User: The target is bacterial holo-[acyl-carrier-protein] synthase.

Target sequence: MIIGLGIDIVEIARLRATLQRSGQRFLDYVFTPAEQSAAPESERQRYAYFAARWAAKEALSKALGCGIGAKCAFKEIEVQNNELGKPDLALSGQAAATAAELGIKRLHLSLSHERDYACAVTIAEN

Starting binder: QNYFMSSKLRLMLISAVFELIEEMEKGGKKGKKKIDKEEIIAKLEEMMEDDPFYKEEAERVVDAFQ

Co-folded model of the target and the binder:
């Protein structure tokens, strides 16, 4: 049974501007070391990559019903790719506890982007 | 119905907080300076007088940096 749904859309240029202005501090606030290591080498592809993961984390937090905050922090959400390149979510820390409290047993994630925008949808099931 | 902060607002807030932290680090005395969260919040309110401003997110950003 679906018990949560979240969607987010972000302008890639806005994330790019924040990343260019704040540098590593921004990356370390939002993204895990694994996510940073897996990023494409091309700068253009990197911005789209990070924007999509940003949207994924925002969408996940909305699917939990709490948003990014004390119950679900950015770095407690990790977007991973399986062997086929399909993005998946792994939760840790308080975000994992929040999901467990809600009875969530399965998370679904879909990402997409265009030149100007990235978006993500998350579905939570029990 | 709860309102969730938009990606636009959250990115703008994060950028503003990091800029203020950098300004404080440049204007600080030699040695390690502890970031004053209340000073950051006060400056954000001054800068964003026309728009809503999310104190909790600013505090989280400062805390994550320390």
């Amino acid at each position: 049974m679906i018990i949560g749904l979240g969607i987010d859309i972000v302008e890639i240029a806005r994330l790019r501007a924040t990343l260019q202005r704040s540098g590593q501090r921004f990356l370390d606030y939002v993204f895990t070391p694994a996510e940073q290591s897996a990023a494409p080498e091309s700068e253009r592809q990197r911005y789209a990559y990070f924007a999509a993961r940003w949207a994924a984390k925002e969408a996940l937090s909305k699917a939990l019903g709490c948003g990014i905050g004390a119950k679900c922090a950015f770095k407690e959400i990790e977007v991973q790719n399986n062997e086929l390149g399909k993005p998946d979510l792994a939760l840790s820390g308080q975000a994992a506890a929040t999901a467990a409290e809600l009875g969530i047993k399965r998370l679904h994630l879909s990402l997409s982007h265009e030149r100007d925008y990235a978006c993500a949808v998350t579905i939570a099931e029990n | 119905q709860n309102y969730f902060m938009s990606s636009k607002l959250r990115l703008m807030l994060i950028s503003a907080v990091f800029e203020l932290i950098e300004e404080m680090e440049k204007g600080g005395k030699k040695g390690k300076k502890k970031i004053d969260k209340e000073e950051i919040i006060a400056k954000l309110e001054e800068m964003m007088e026309d728009d809503p401003f999310y104190k909790e997110e600013a505090e989280r950003v400062v805390d994550a940096f320390q």

Expert: All structures and changes in binding here are computed, not measured.

User: What does the first step, F18Y, do?

Expert: It is predicted to diminish binding sharply. F18, in the binder's first helix, rests against the target's S22, R25 and F26, whereas the tyrosine variant has no reliable placement. The added hydroxyl may be hard to accommodate in this design, so the starting binder remains the incumbent.

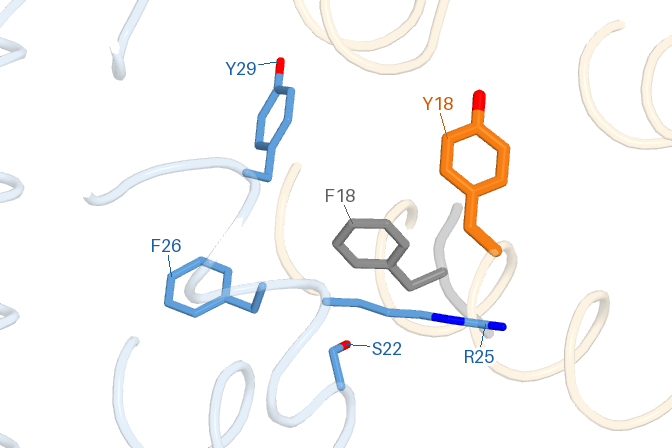
F18Y overlaid on the earlier pose near target S22, R25, F26 and Y29, with the old side chain gray, the new one orange and target residues blue. These views use one predicted model apiece and draw its polar contacts as dashes; some don't hold up in repeat predictions, and the text doesn't count them.

User: What about F4L/F65Y?

Expert: Predicted affinity is about the same, and the incumbent stays. In the binder's opening loop, leucine gives up F4's contacts with target K62, G65, C66 and G67, while binder N2 picks up target G67 and I68. In the third helix, Y65 still lies against target R25 and adds a hydrogen bond, but binder F18 loses target F26. Gains and losses may cancel.

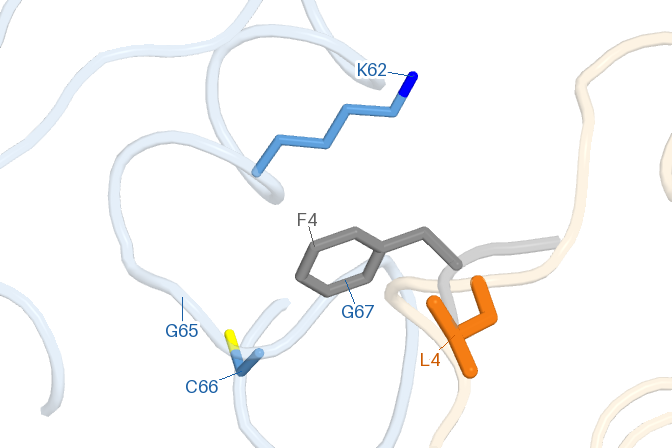
F4L with target K62, G65, C66 and G67.

User: And Q1S/S15G?

Expert: This pair is predicted to boost binding and becomes the incumbent. Position 1 makes no lasting contact either way. In the first helix, S15 grazes target T18, R21 and S22, and glycine grazes only T18 and S22. Binder L11 gains a backbone hydrogen bond to target T18, while binder E19 stops packing against target R21. Removing a side chain may let the helix settle closer, though neither swap is tested alone.

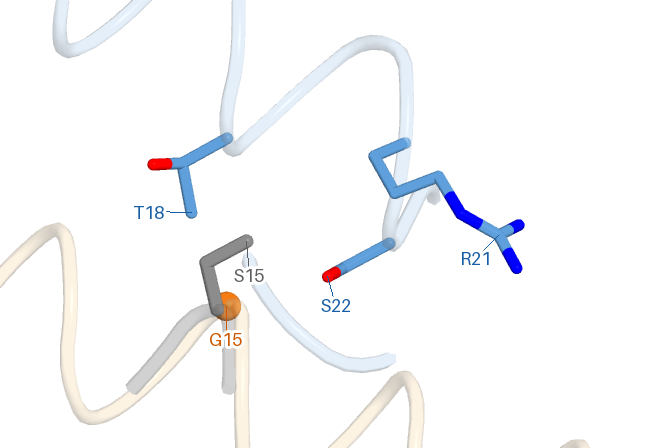
S15G with target T18, R21 and S22.

User: How does F18Y/V61I fare?

Expert: Predicted binding hardly changes, so neither swap is kept. Y18 retains F18's contacts with target S22 and R25, trading Y29 for R21, and I61 in the third helix leans on target Y29 as valine does. Tyrosine is therefore tolerable at 18 in this setting, perhaps because of G15 or I61.

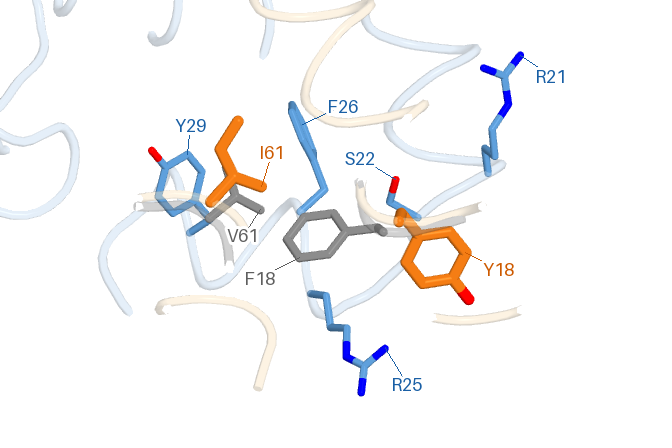
F18Y/V61I with target R21, S22, R25, F26 and Y29.

User: What happens with R60Q/V61N?

Expert: The binder is predicted to bind more weakly, in a different pose, and the incumbent stands. R60 touches target G69 and V61 touches target Y29, but neither replacement holds a steady contact. Polar asparagine is plausibly a poor partner for that aromatic ring, though the shorter side chain at 60 may also matter.

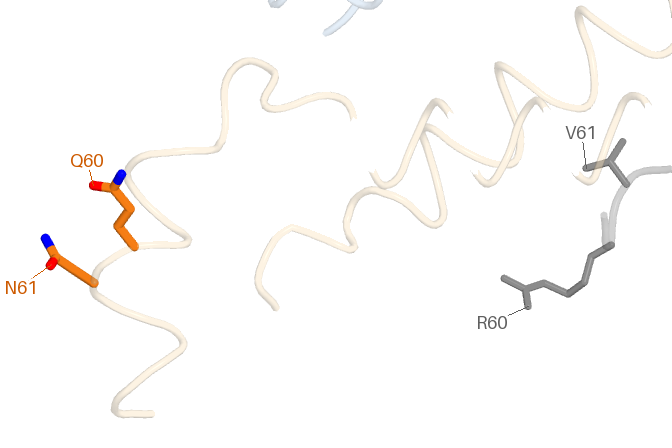
R60Q/V61N with the old binder overlaid on the new pose and no target residue near enough to draw.

User: What does F4Y/F65V give?

Expert: Predicted affinity is far lower, and both swaps are dropped. In the incumbent, F4 lies on the target's loop at C66 and G67, and F65 on target R25. The variant has no dependable pose, so the contacts cannot distinguish the effect of the added hydroxyl from that of the lost ring.

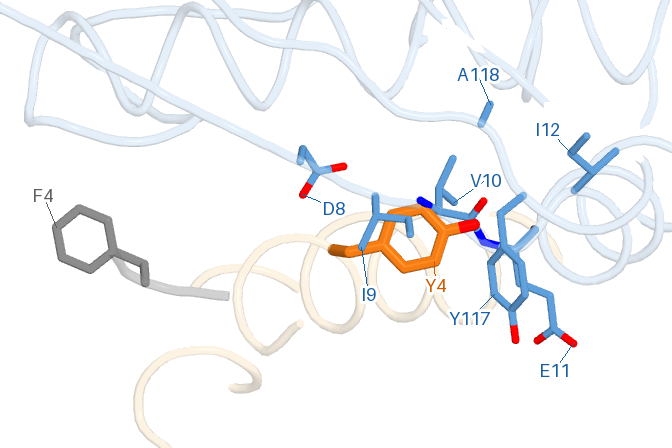
F4Y overlaid on the earlier pose, with target residues including D8, I9, V10 and Y117.

User: And K8R/E19L in the first helix?

Expert: Together they are predicted to diminish binding greatly, leaving no trustworthy pose and the incumbent unchanged. Binder K8 sits against target R14 despite their like charges, and binder E19 just brushes target R21. Arginine puts a bulkier positive group near the former, and leucine removes a negative charge near the latter; either could hurt.

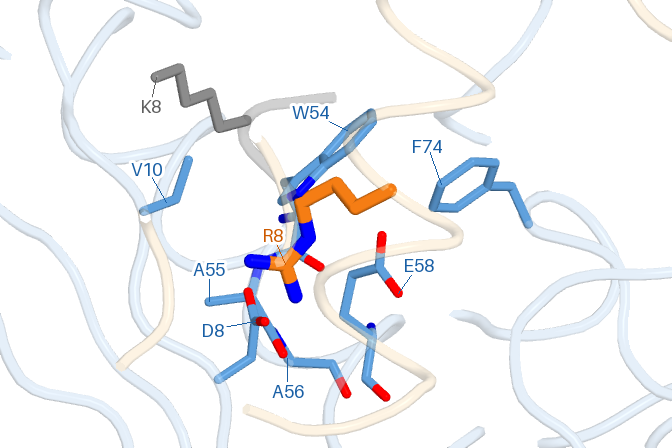
K8R overlaid on the earlier pose, with target residues including D8, V10, W54 and E58.

User: What comes of G15Q/V61Q?

Expert: This variant is predicted to bind much more weakly and is set aside. G15 lies close to target T18 and S22, where glutamine may not fit, and Q61 replaces a greasy partner of target Y29 with a polar one. Without a reliable pose, both explanations are inferences.

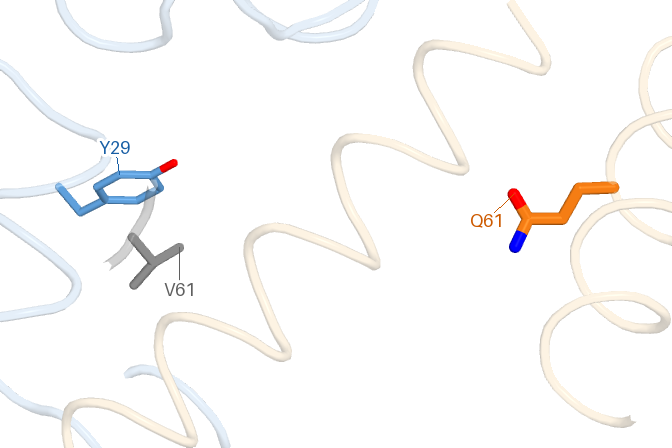
V61Q overlaid on the earlier pose beside target Y29.

User: How about E22D/E57T?

Expert: Predicted affinity is much lower, with no convincing placement, so the incumbent holds. E22 in the first helix only skims target R25, while E57 in the third hydrogen-bonds to target Y29. The shorter replacements may not reach, and both favor helices less than glutamate does.

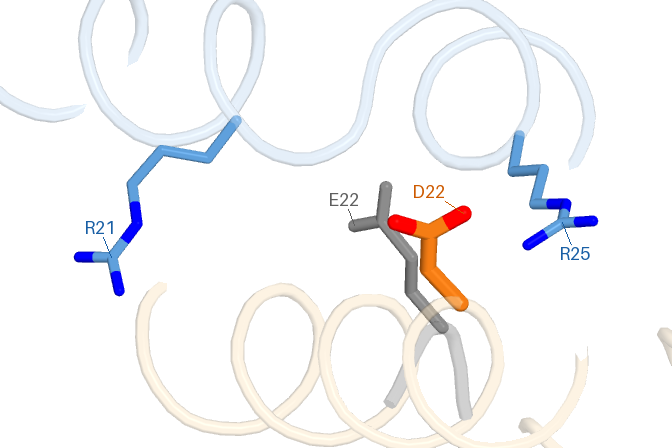
E22D with target R21 and R25.

User: What is the effect of R10V/E25W?

Expert: A large loss of binding is predicted, and the pair is discarded. In the first helix, R10 nestles among target W54, I68 and F74 and forms a salt bridge with E58, while binder E25 forms one with target R25. Neither replacement can pair with a charge, which may explain why no clear pose emerges.

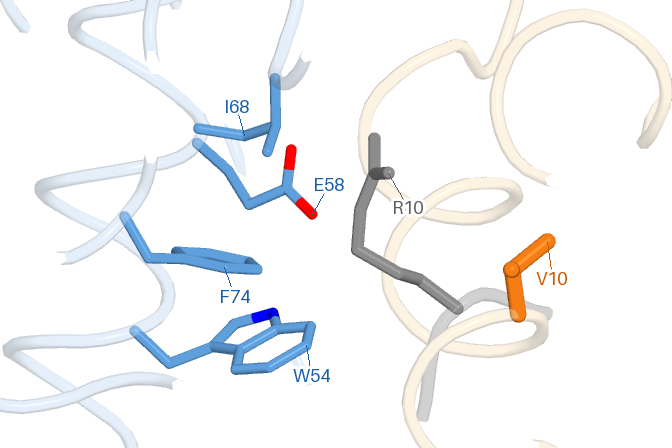
R10V overlaid on the earlier pose among target W54, E58, I68 and F74.

User: And R10K/E19D?

Expert: Predicted affinity is lower, so the incumbent stays. K10 keeps the salt bridge to target E58 and the contacts with W54 and F74, but loses I68 as the pose shifts. D19 forms a salt bridge with target R21. Lysine may fill the site less well than arginine's flat end group, although the swaps are not separated.

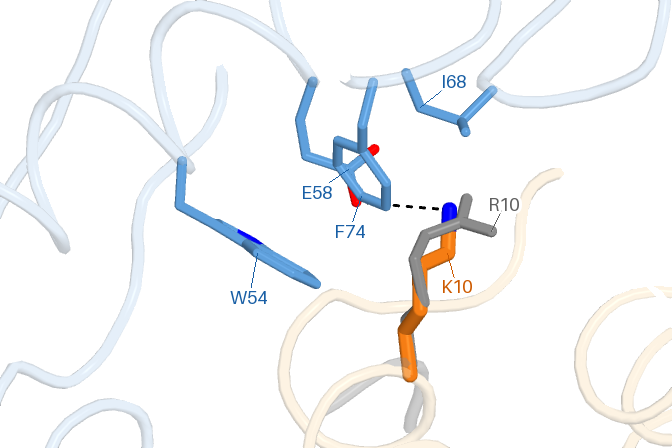
R10K with target W54, E58, I68 and F74.

User: What does E49G do?

Expert: It is predicted to boost binding and is carried forward. This binder loop position has no steady target contact before or after. Elsewhere, binder E19 settles back against target R21, and binder L11 loses its backbone hydrogen bond to target T18. These contacts do not explain the gain; glycine might ease the turn before the third helix.

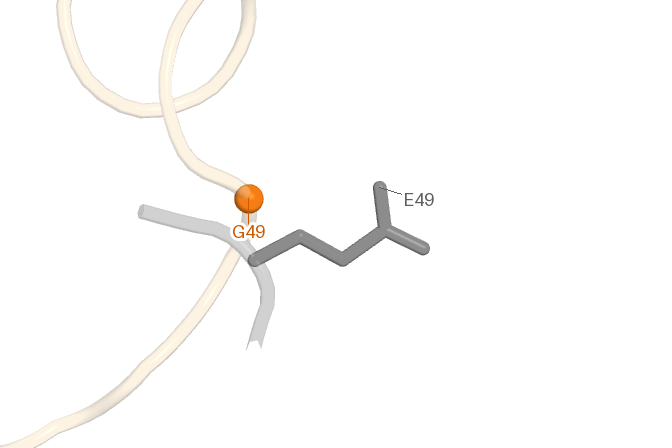
E49G, with no target residue near enough to draw.

User: What about A64S?

Expert: Predicted affinity is essentially unchanged, and alanine stays. Both small side chains sit against target Y29 from the third helix, so the hydroxyl seems to be tolerated without adding anything.

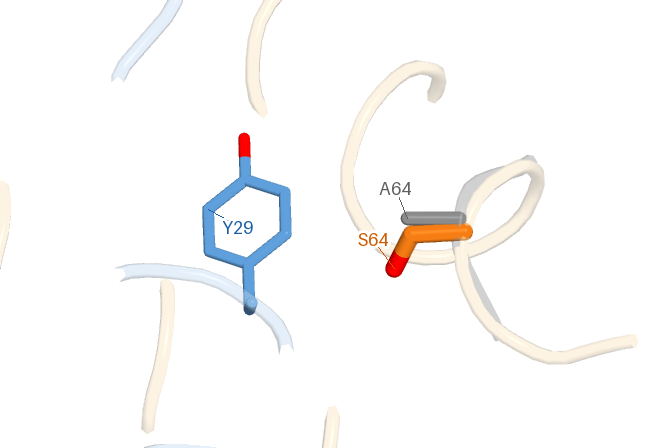
A64S beside target Y29.

User: How does R10H/K55R fare?

Expert: The binder is predicted to bind more tightly, making this the incumbent. H10 retains the contacts with target W54, I68 and F74, and a hydrogen bond to E58 replaces the salt bridge. Position 55, in the third helix, has no steady target contact with either residue, while binder E57 now also packs against target Y29. A flat, polar ring plausibly suits this aromatic site with its acidic neighbor, but R55 may contribute indirectly.

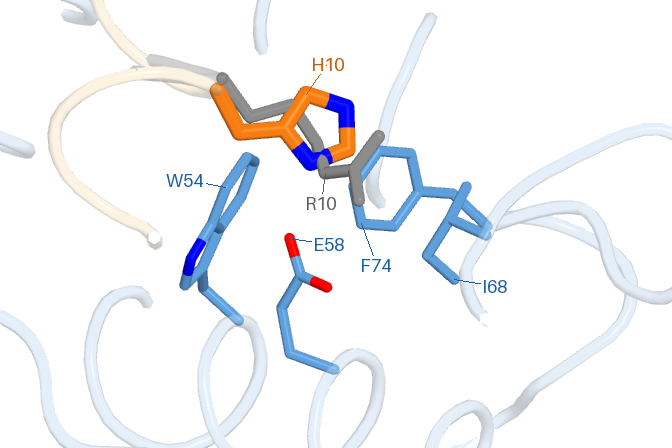
R10H with target W54, E58, I68 and F74.

User: What happens with K8L/E19D?

Expert: Predicted binding stays about level, and the pair is not kept. L8 still touches target R14, without lysine's charge repulsion. D19 preserves the salt bridge that E19 now makes with target R21, but loses the accompanying packing.

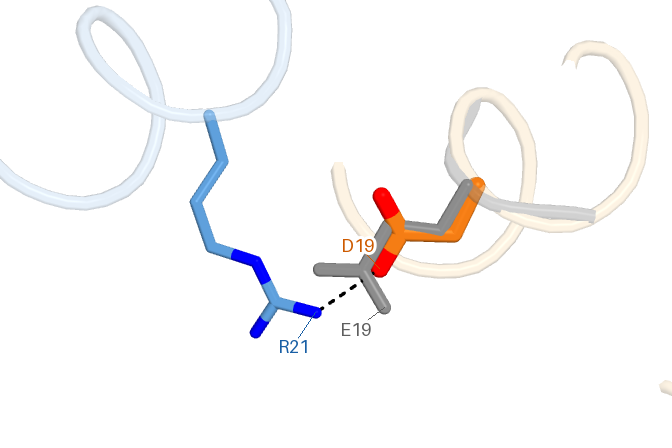
E19D beside target R21.

User: And K8L alone?

Expert: Again there is no real change in predicted affinity, so K8 stays. Leucine keeps the contact with target R14, binder M12 joins it, and binder L11 regains its backbone hydrogen bond to target T18. The like charges apparently cost little. This also suggests that E19D is roughly neutral alongside L8.

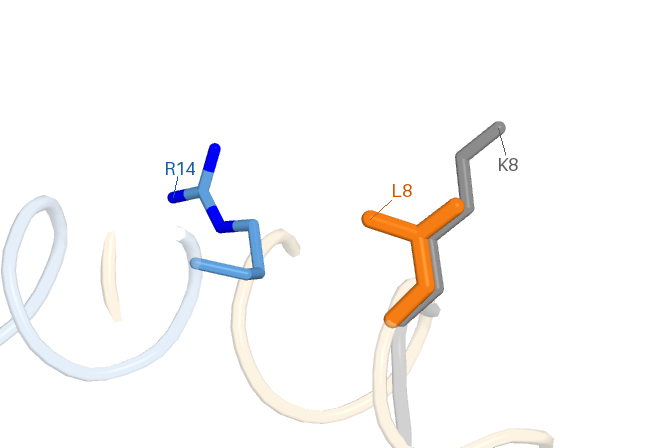
K8L beside target R14.

User: What does F4I give?

Expert: It is predicted to bind about as tightly as the incumbent, which remains. By now F4 rests only on target K62, and isoleucine scarcely reaches it. As with leucine earlier, losing the ring seems to matter little.

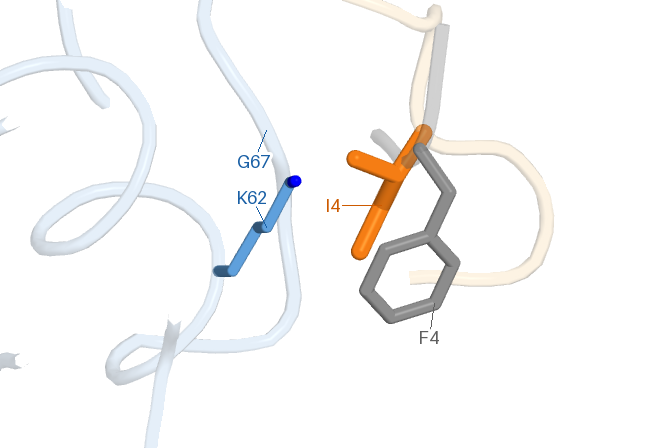
F4I with target K62 and G67.

User: How about E19D/F65V?

Expert: Predicted affinity is higher, and both swaps enter the incumbent. D19 keeps the salt bridge to target R21, and V65 touches target R25 as phenylalanine does. Binder I14 gains target F74, and binder R60 gains target Y29. The smaller valine may let the helices seat better, but neither swap is isolated. Its presence here casts suspicion on F4Y for the earlier F4Y/F65V loss, although the background differs.

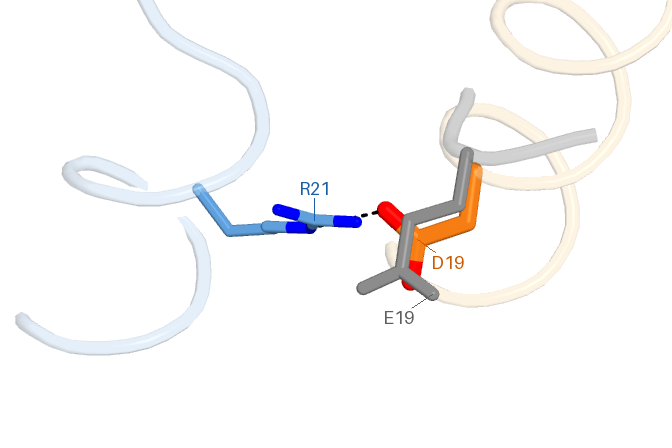
E19D beside target R21.

User: Which design is best overall?

Expert: That one, carrying Q1S/R10H/S15G/E19D/E49G/K55R/F65V. It is predicted to bind far more tightly than the starting binder, with a confidently modelled interface.

Final binder: SNYFMSSKLHLMLIGAVFDLIEEMEKGGKKGKKKIDKEEIIAKLEEMMGDDPFYREEAERVVDAVQ

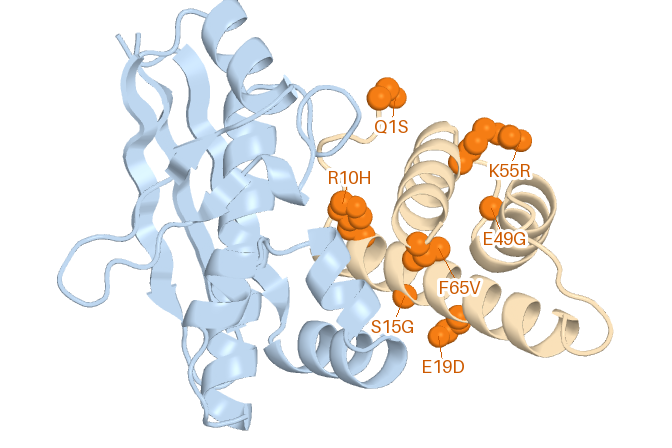
The whole final complex, with the target pale blue, the binder pale orange and side chains that differ from the start as orange spheres.

User: What does this target want from a binder?

Expert: The predictions favor a first helix that lays hydrophobic L11, I14 and F18 across the target's patch around F26, Y29 and W54. Binder S7 hydrogen-bonds to target D8 and W54, though S7, L11 and I14 are never varied. Position 10 appears to want a flat hydrogen-bond donor, histidine or arginine, that reaches target E58 while touching W54, I68 and F74. Glycine suits the close approach at binder position 15, and acids at 19 and 25 pair with target R21 and R25.

In the third helix, the predictions favor surrounding target Y29 with hydrogen-bonding E57, long R60, valine or isoleucine at 61 and a small residue at 64. Valine suffices at 65. Away from the interface, loop glycine 49 is the only gain traced to a single swap.

The swaps to avoid, on evidence from pairs only, are polar residues at 61, valine or lysine at 10, a long side chain at 15, hydrophobic replacements for the acids at 19 and 25, and shortening E22 and E57. Tyrosine is risky at 4 and depends on context at 18, while leucine at 8 and leucine or isoleucine at 4 make little predicted difference.